# Editing a minibinder against a GNAT family acetyltransferase

The target was a GNAT family acetyltransferase from Vibrionales.

Target sequence: MVRVAKIKDLDVLVSLFIAENEHNSDLAPDVVRKTEDVLNETELQDILSDENQLLIVSEHDGKVVGALLGNLADVKERRWTQSRTYGYIEELIVSSEARKLGVATGLVSYFSKWASALGASSVDLHVWSNNTGAIGFYTSAGFESKQNLLSKKLRS

Starting binder: QEKFELYDDYGGNPYGFLRYMMRIIRKLEEYFKDNPELVAELEEMFAKLKEIRRTDVFERRPELHAVYEELREFIEKYAQ

Folding the sequences together gives this model.
């Protein structure tokens, strides 16, 4: 079951964010710093009180096993670009014990409905091109590649 | 006693950098809670970050970095 996070979820959310930070640091130790300073009560209160942000959790058997943090961005019209509203997924975390339970699908679906109801025409995110598992999931959830950032290493 | 470190994470995901600065601002507000003038400075920086997030953080990276510089200078002046 997916629901909006509450202040009482702080400890489990901190645990999820720490585990995700450790996982990312293990994958890219030269880039991602290990830290336990990932979320505090004041930050959680700010997120929950901001109508342009959404923090949701997935519960299975009475336990929170996943979370999604996202926002709504309202881009004003410019000379060469049209105005638009889009949802953006900042974090998607699923505990290793709850993989393959449809947790990520449920969270993304809930966020997409929330963003759409508030006028968003798309839900956007960034993912590293070598993160093939995440790309596979998002592709199956209906996401398509929008832009590619290409990089060529140069000799020093 | 060094109380606050501020890392420049401008090249990373701008939403993460924005949230990081918001967290530091809230910690500074608690530290300076008895000084309403300093809290007001911090609240102005926080409000700038909220507006950047609400509109389009990807097109407003220079403004995001300007808030980083304001916060760095604040820490150097008052929290070293």
């Amino acid at each position: 079951m997916v629901r909006v996070a509450k202040i009482k979820d702080l400890d489990v959310l901190v645990s999820l964010f720490i585990a995700e930070n450790e996982h990312n640091s293990d994958l890219a130790p030269d880039v991602v710093r290990k830290t336990e300073d990932v979320l505090n009560e004041t930050e959680l209160q700010d997120i929950l009180s901001d109508e342009n942000q959404l923090l949701i959790v997935s519960e299975h058997d009475g336990k929170v096993v996943g979370a999604l943090l996202g926002n709504l961005a309202d881009v004003k019209e410019r000379r060469w670009t049209q105005s638009r509203t889009y949802g953006y997924i900042e974090e998607l975390i699923v505990s290793s014990e709850a993989r393959k339970l449809g947790v990520a699908t449920g969270l993304v679906s809930y966020f997409s409905k929330w963003a759409s109801a508030l006028g968003a025409s798309s839900v956007d995110l960034h993912v590293w091109s070598n993160n093939t598992g995440a790309i596979g999931f998002y592709t199956s959830a209906g996401f398509e590649s929008k832009q590619n950032l290409l990089s060529k290493k140069l000799r020093s | 006693q060094e109380k606050f470190e501020l890392y420049d994470d401008y090249g990373g995901n701008p939403y993460g950098f924005l949230r990081y600065m918001m967290r530091i601002i809230r910690k500074l507000e608690e530290y300076f809670k008895d000084n309403p003038e300093l809290v007001a400075e911090l609240e102005e920086m926080f409000a700038k970050l909220k507006e950047i997030r609400r509109t389009d953080v990807f097109e407003r990276r220079p403004e995001l970095h300007a808030v980083y510089e304001e916060l760095r200078e604040f820490i150097e002046k008052y929290a070293q």

Every structure and binding outcome here was predicted, not measured.

## Step 1

Binder Tyr7 went to Met and Tyr15 to His. Tyr7 had touched target Arg33, while Tyr15, in helix 1, had hydrogen-bonded to target Asn71 and rested against Tyr88 and Glu90. The pair merited a look, because it improved predicted binding, and this design became the parent.

Met7 kept target Arg33, and His15 kept Tyr88 and Glu90 but released Asn71. Binder Arg23 gained a salt bridge to target Asp37, so the smaller side chains may have let helix 1 settle better.

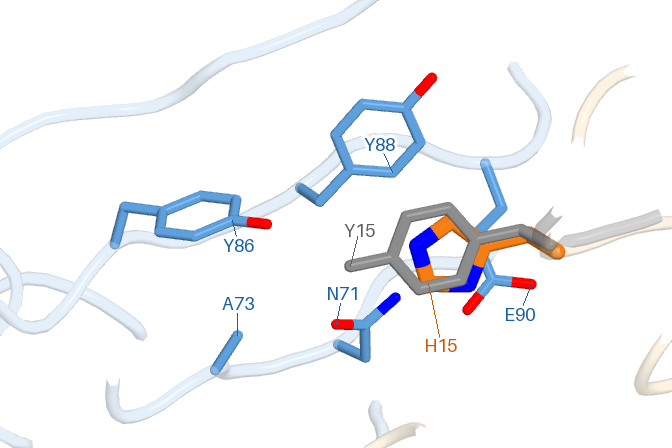
Tyr15 to His near target Asn71, Tyr88 and Glu90, with the old side chain gray, the new one orange and target residues blue. The close-ups each come from a single predicted structure, whose polar contacts are dashed; the discussion ignores those that don't recur across predictions.

## Step 2

Binder Asp9, a loop residue without a steady partner, went to Phe, and Phe58, lying against target Tyr88 and His126, to Tyr. On this prediction, the edits would make binding weaker.

Tyr58 kept both neighbours, Phe9 only grazed target Val31, and binder Asn13 lost its hydrogen bond to target Tyr88. Trading a charge for a scarcely used hydrophobic ring at position 9 may have been the cost.

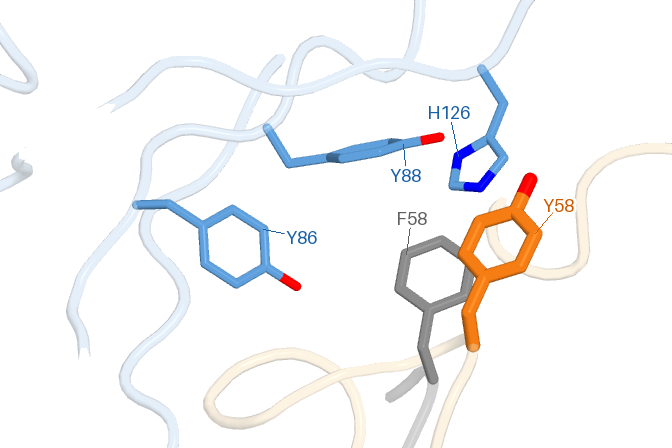
Phe58 to Tyr near target Tyr86, Tyr88 and His126.

## Step 3

Binder Arg26 went to Tyr and Glu59 to Asp. Arg26 had touched target Thr42 and paired with Asp46, while Glu59 had brushed target Arg78. Relative to the parent, this made a poorer predicted binder.

Tyr26 hydrogen-bonded to target Asp46, and Asp59 formed a salt bridge with target Arg78. Perhaps neither compensated for removing a positive charge beside an acidic helix.

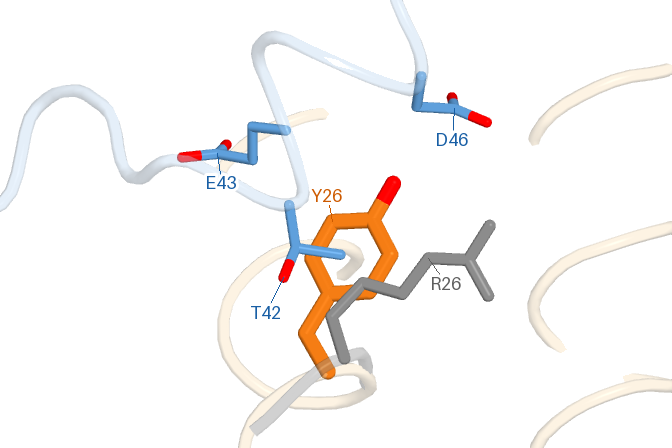
Arg26 to Tyr near target Thr42, Glu43 and Asp46.

## Step 4

Binder Asn13, hydrogen-bonded to target Tyr88, went to Ile, and Phe58, against target Tyr88 and His126, to Arg. Carrying both, the binder was predicted to bind far worse than the parent.

Ile13 reached target His126. Arg58 left its aromatic partners for target Tyr86 and Asp124, ending up near the target's Arg84. Lost ring packing and charge repulsion plausibly contributed.

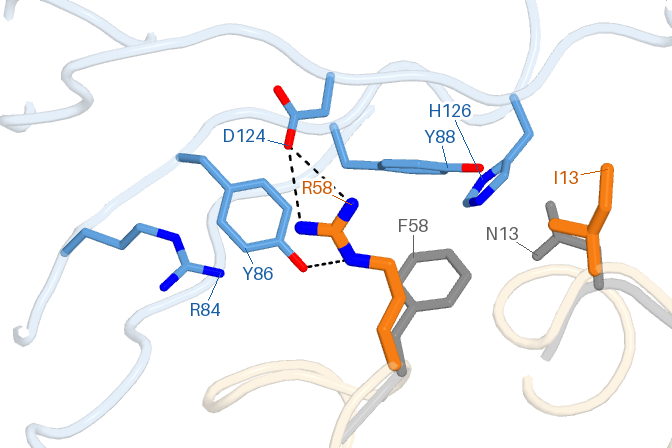
Phe58 to Arg and Asn13 to Ile near target Arg84, Tyr88, Asp124 and His126.

## Step 5

In helix 3, binder Phe58, beside target Tyr88 and His126, went to Tyr, and the unengaged Arg60 to Asn. The pair was of interest because it left predicted binding about the same.

Tyr58 kept its packing and hydrogen-bonded to both neighbours, while Asn60 skimmed target Arg78. Binder Asn13 lost its bond to target Tyr88, so gains and losses may have cancelled.

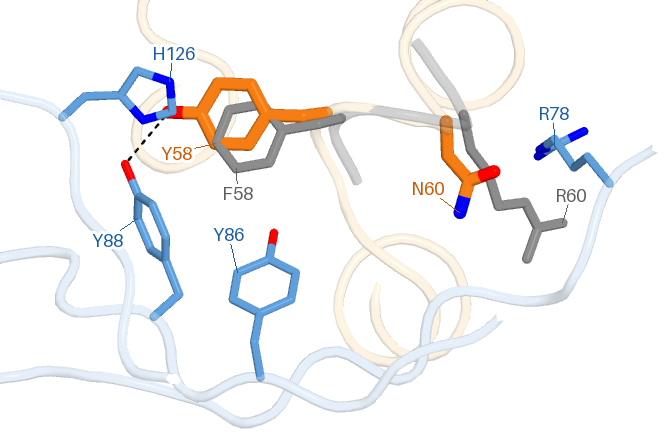
Phe58 to Tyr and Arg60 to Asn near target Arg78, Tyr88 and His126.

## Step 6

The binder took Asn13 to Asp, Arg26 to Gln, Arg53 to Phe and Phe58 to Lys. Asn13 and Phe58 had met target Tyr88, and the arginines had paired with target Asp46 and Asp50, respectively. As modelled, binding would be far weaker.

The binder could not be placed reliably, leaving its contacts unknown. Removing salt bridges and an aromatic ring together was probably too much.

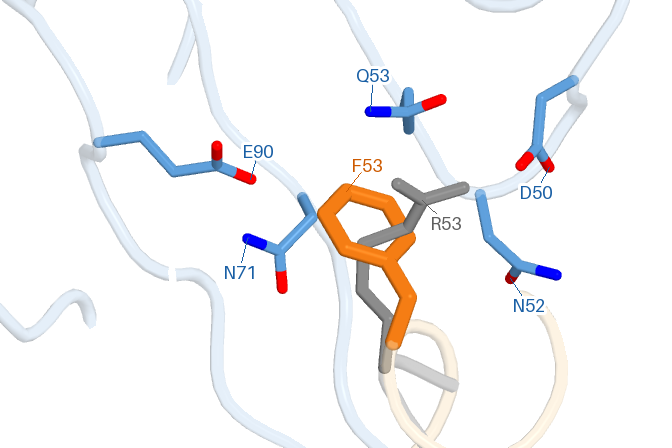
Arg53 to Phe, overlaid on the parent's pose, near target Asp50, Gln53 and Asn71.

## Step 7

The binder took Gly12 to Glu, Asn13 to Leu, Asp56 to Gly and Phe58 to Tyr. Gly12 had lacked a steady partner, Asn13 had hydrogen-bonded to target Tyr88, Asp56 to target Tyr86, and Phe58 had lain against target Tyr88 and His126. Relative to the parent, this made a better predicted binder, and all four edits were carried forward.

Leu13 settled against target Val31 and Val32, Tyr58 kept the ring contacts, and Glu12 and Gly56 touched the target only lightly. Leucine's hydrophobic fit with the valines may have helped, but no edit could be credited alone.

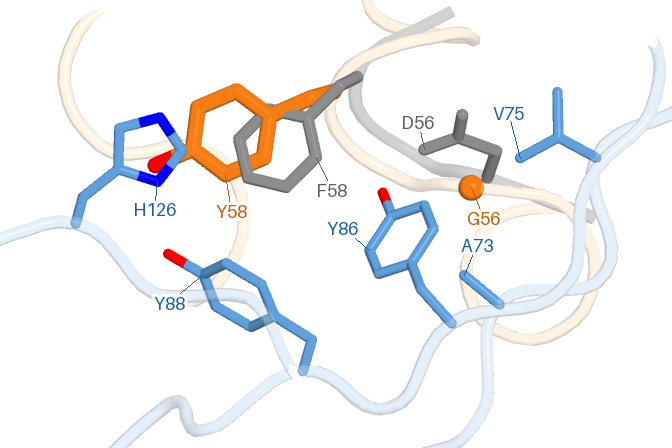
Asp56 to Gly and Phe58 to Tyr near target Val75, Tyr86, Tyr88 and His126.

## Step 8

Binder Gly56 went to Arg and Glu59 to Phe. Gly56 had skimmed target Ala73, Val75 and Tyr86, while Glu59 by now paired with target Arg84 and hydrogen-bonded to Tyr86. With these edits, the binder was expected to bind far worse than the parent.

Arg56 sat near target Arg78, and Phe59 found no lasting contact. Adding a positive charge and removing a negative one likely clashed with this basic patch.

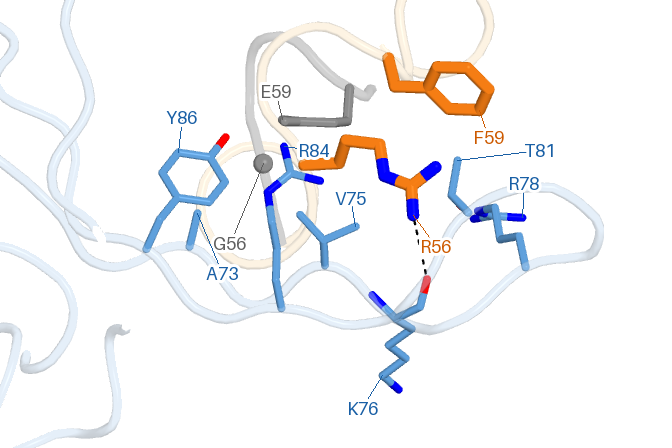
Glu59 to Phe and Gly56 to Arg near target Arg78, Arg84 and Tyr86.

## Step 9

Binder Gly11, without a steady partner, went to Asp, and Thr55, grazing target Asp74 and Val75, to Ser. The pair was worth noting because it hardly moved predicted binding.

Asp11 stayed unengaged and Ser55 kept the same light contacts, suggesting that neither side chain bore much load.

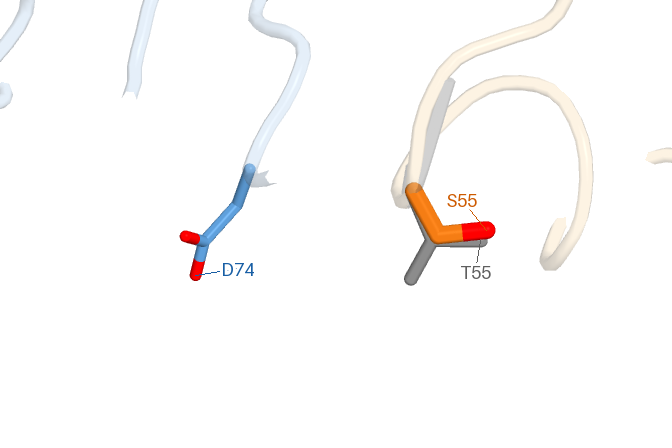
Thr55 to Ser near target Asp74.

## Step 10

In helix 1, binder Arg23 went to Asn and Arg26 to Thr. Arg23 had paired with target Asp37 and Glu43 and hydrogen-bonded to the backbone of Asp37 and Val38; Arg26 had paired with target Asp46. On this prediction, binding would be much weaker.

Asn23 bonded only to target Asn40, and Thr26 touched only target Thr42. Short, neutral side chains apparently could not replace the salt bridges.

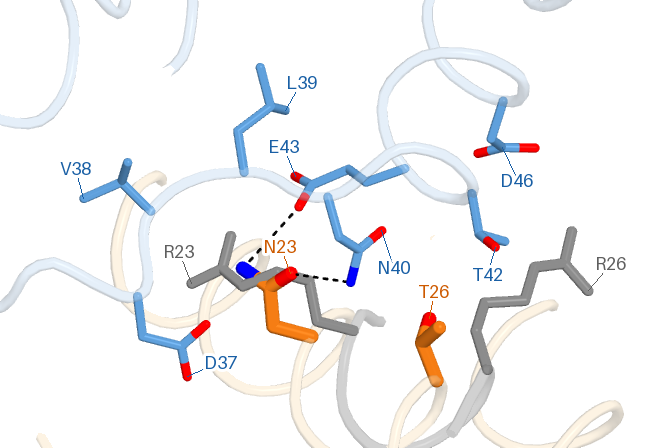
Arg23 to Asn and Arg26 to Thr near target Asp37, Glu43 and Asp46.

## Step 11

The binder took Arg53 to Asn, Gly56 to Phe, Glu59 to Trp and Arg60 to Gln. Arg53 had paired with target Asp50 and Glu59 with target Arg84; Gly56 had brushed target Tyr86, and Arg60 had sat near target Arg78. Against the parent, this was a far poorer predicted binder.

Asn53 and Phe56 made only backbone hydrogen bonds, to target Asn71 and Tyr86, while Trp59 and Gln60 were unengaged. The lost salt bridges probably outweighed any relief from repulsion at position 60.

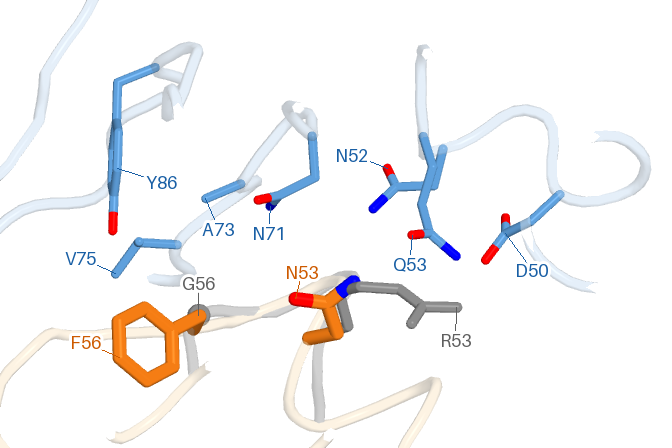
Arg53 to Asn and Gly56 to Phe near target Asp50, Asn71 and Tyr86.

## Step 12

The binder took Phe46 to Leu, Arg54 to Gln, Thr55 to Ile and Glu63 to Met. Arg54 had held target Asp74 by a salt bridge and a backbone hydrogen bond; the others had made only glancing contacts. So edited, the binder was computed to bind far worse than the parent.

No dependable arrangement emerged, so contacts could not explain the drop. Losing the charge of Arg54 was one possible cause.

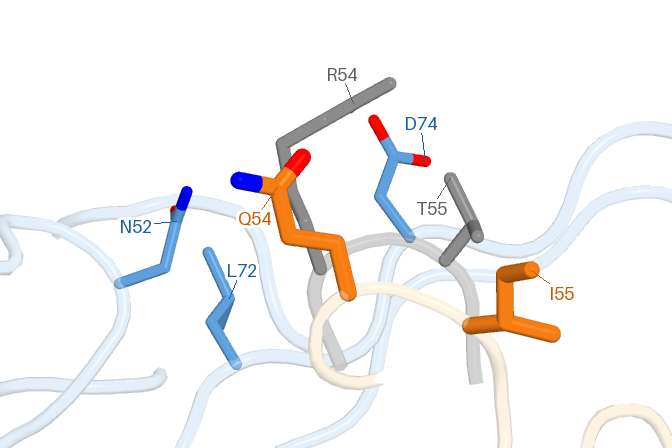
Arg54 to Gln and Thr55 to Ile, overlaid on the parent's pose, near target Asn52, Leu72 and Asp74.

## Step 13

The binder took His15 to Tyr, Arg19 to Lys, Arg26 to Tyr and Lys27 to Arg. Arg19 had bridged target Glu43, Glu90 and Glu91, and Arg26 target Asp46. His15 had touched target Tyr88 and Glu90, and Lys27 had grazed target Asn40. The set merited a look, because it greatly impaired predicted binding.

Tyr15 regained target Asn71, but Lys19 kept only target Glu90, Tyr26 only target Thr42, and Arg27 nothing steady. The thinner network of salt bridges was the likely cause.

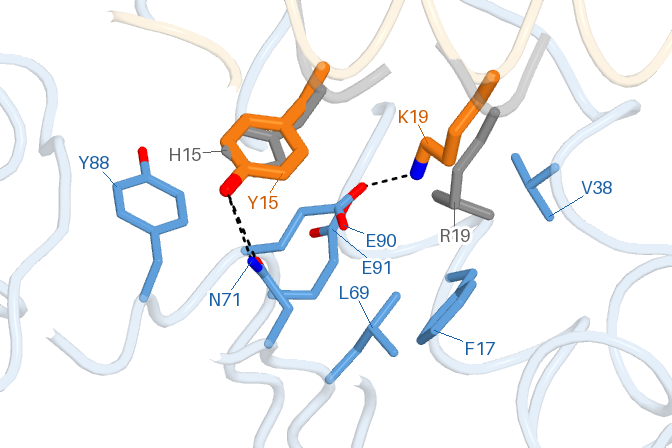
Arg19 to Lys and His15 to Tyr near target Asn71, Glu90 and Glu91.

## Step 14

Binder Arg23, paired with target Asp37 and Glu43, went to Asn, and Arg53, paired with target Asp50, to Glu. By this calculation, binding would be far weaker.

Asn23 merely touched target Glu43. Glu53 kept target Gln53 but put a negative charge beside Asp50. Binder Lys50 picked up that aspartate, apparently without offsetting the losses.

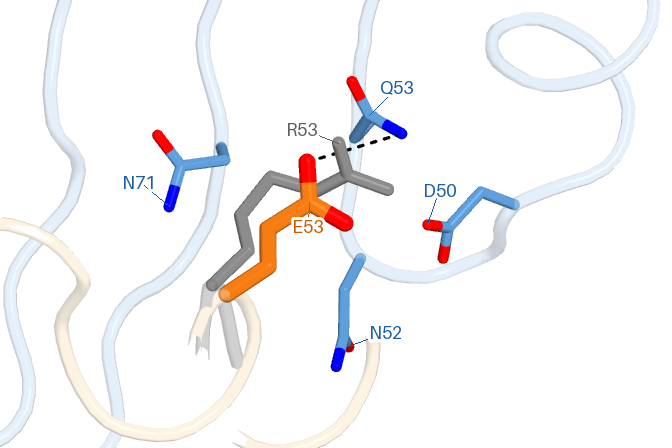
Arg53 to Glu near target Asp50, Gln53 and Asn71.

## Step 15

Binder Met7, brushing target Arg33, went to Phe, and Arg19, among target Glu43, Glu90 and Glu91, to Leu. Relative to the parent, this made a much poorer predicted binder.

Phe7 leaned on target Arg33, and Leu19 touched only target Glu90. A hydrophobic side chain likely left the acidic cluster short of a countercharge.

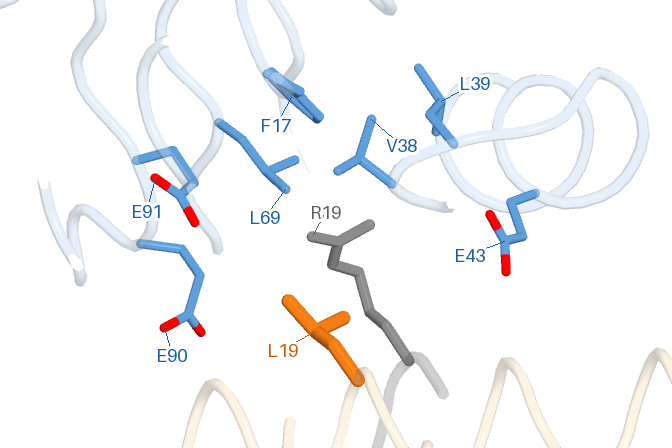
Arg19 to Leu near target Glu43, Leu69, Glu90 and Glu91.

## Step 16

The binder took Arg19 to Lys, Arg26 to Met, Lys50 to Arg and Thr55 to Lys. The arginines had held the target's glutamate cluster and Asp46; Lys50 had grazed target Asp50, and Thr55 target Asp74 and Val75. Carrying these edits, the binder was predicted to bind far worse than the parent.

Lys19 again kept only target Glu90, suggesting that charge could not substitute for arginine's broad hydrogen-bonding head. Met26 lay along the target helix, Arg50 took over the bridge to target Asp46, and Lys55 approached the like-charged target Lys76.

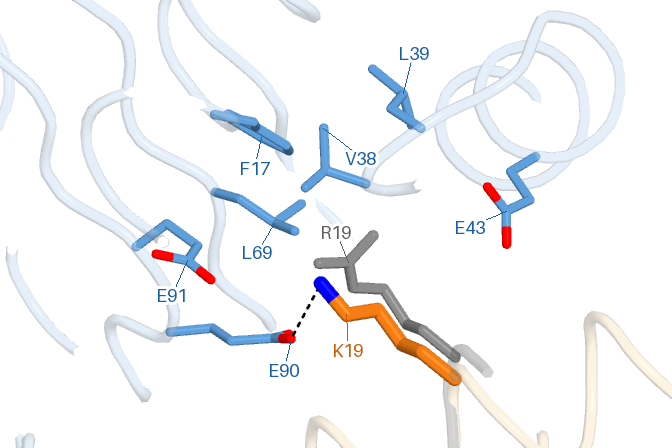
Arg19 to Lys near target Glu43, Glu90 and Glu91.

## Step 17

Binder Arg53, which had engaged target Asp50, Gln53 and Asn71, went to Ala, and Arg60, near target Arg78, to Leu. The pair was of interest because it sharply reduced predicted binding.

Both new residues made only faint contacts, and binder Arg19 lost target Val38 and Glu43 while gaining Gln53. Arg53 may therefore also have helped to position Arg19.

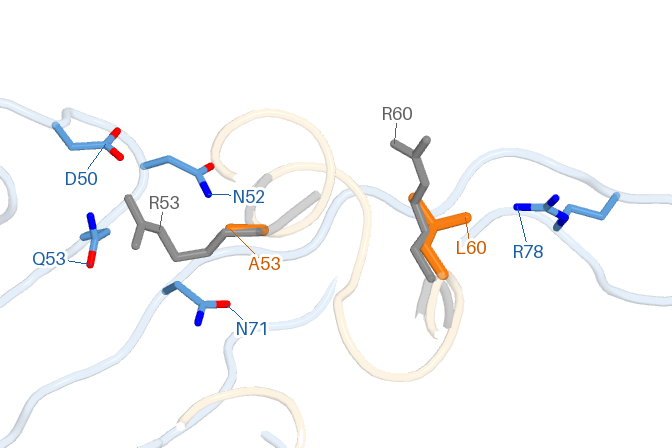
Arg53 to Ala and Arg60 to Leu near target Asp50, Gln53 and Arg78.

## Step 18

Binder Lys27, skimming target Asn40, went to Ser, and Arg53, holding target Asp50, Gln53 and Asn71, to Thr. On this prediction, binding would be far weaker.

Ser27 was unengaged, Thr53 kept only target Asn71, and binder Arg19 shifted as in steps 11 and 17. That recurring pattern pointed to the loss of Arg53.

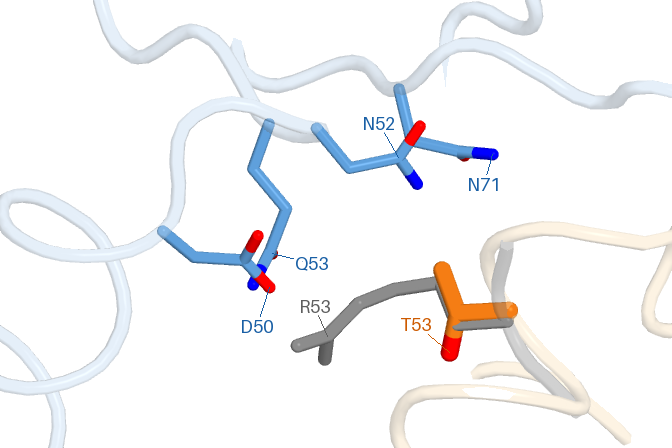
Arg53 to Thr near target Asp50, Gln53 and Asn71.

## Step 19

The binder took Arg23 to Gln, Arg26 to His, Lys50 to Met and Arg54 to Tyr. The arginines had paired with target Asp37, Glu43, Asp46 and Asp74, and Lys50 had brushed target Asp50. Compared with the parent, this was a far poorer predicted binder.

Its placement was too uncertain to read contacts from. Stripping so much positive charge from opposite an acidic surface was a plausible cause.

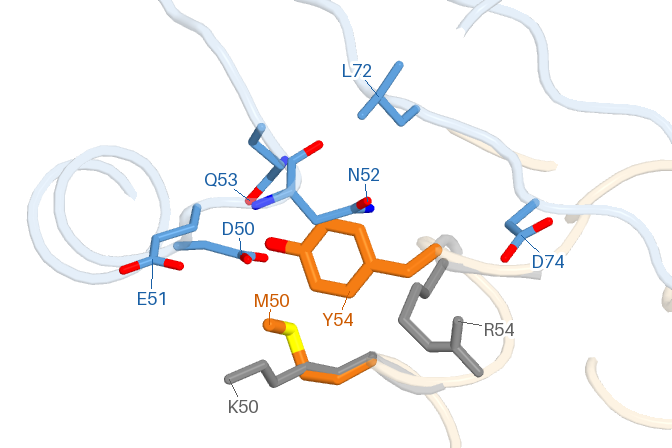
Arg54 to Tyr and Lys50 to Met, overlaid on the parent's pose, near target Asp50, Asn52 and Asp74.

## What the target wanted

The best predicted binder came from step 7. It carried Tyr7 to Met, Gly12 to Glu, Asn13 to Leu, Tyr15 to His, Asp56 to Gly and Phe58 to Tyr.

Final binder: QEKFELMDDYGELPHGFLRYMMRIIRKLEEYFKDNPELVAELEEMFAKLKEIRRTGVYERRPELHAVYEELREFIEKYAQ

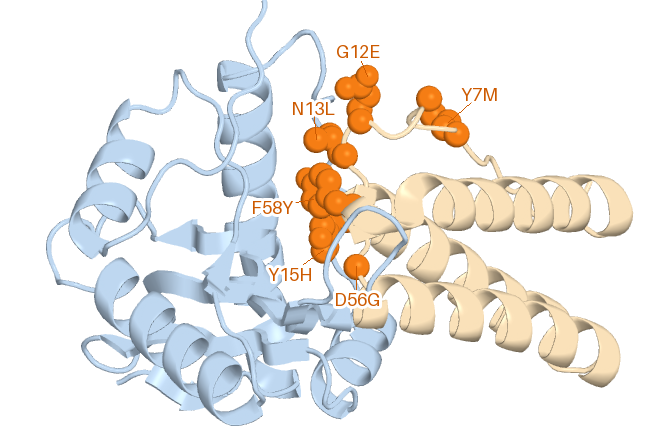
The final complex, with the target pale blue, the binder pale orange and side chains changed from the start as orange spheres.

Because edits always came in groups, each position's role was an inference. Above all, the predictions favored binder arginines facing the target's acids: Arg19 for target Glu43, Glu90 and Glu91, Arg23 for target Asp37 and Glu43, Arg26 for target Asp46, Arg53 for target Asp50 and, less certainly, Arg54 for target Asp74.

Around these, they favored a hydrophobic Leu13 against target Val31 and Val32, His15 against target Tyr88 and Glu90, Phe or Tyr at 58 against target Tyr88 and His126, and an acidic Glu59 facing target Arg84. They disfavored designs that replaced those arginines, even with lysine at 19, put bulky aromatics at 59, or added positive charge at binder positions 55, 56 or 58, near target Lys76, Arg78 and Arg84.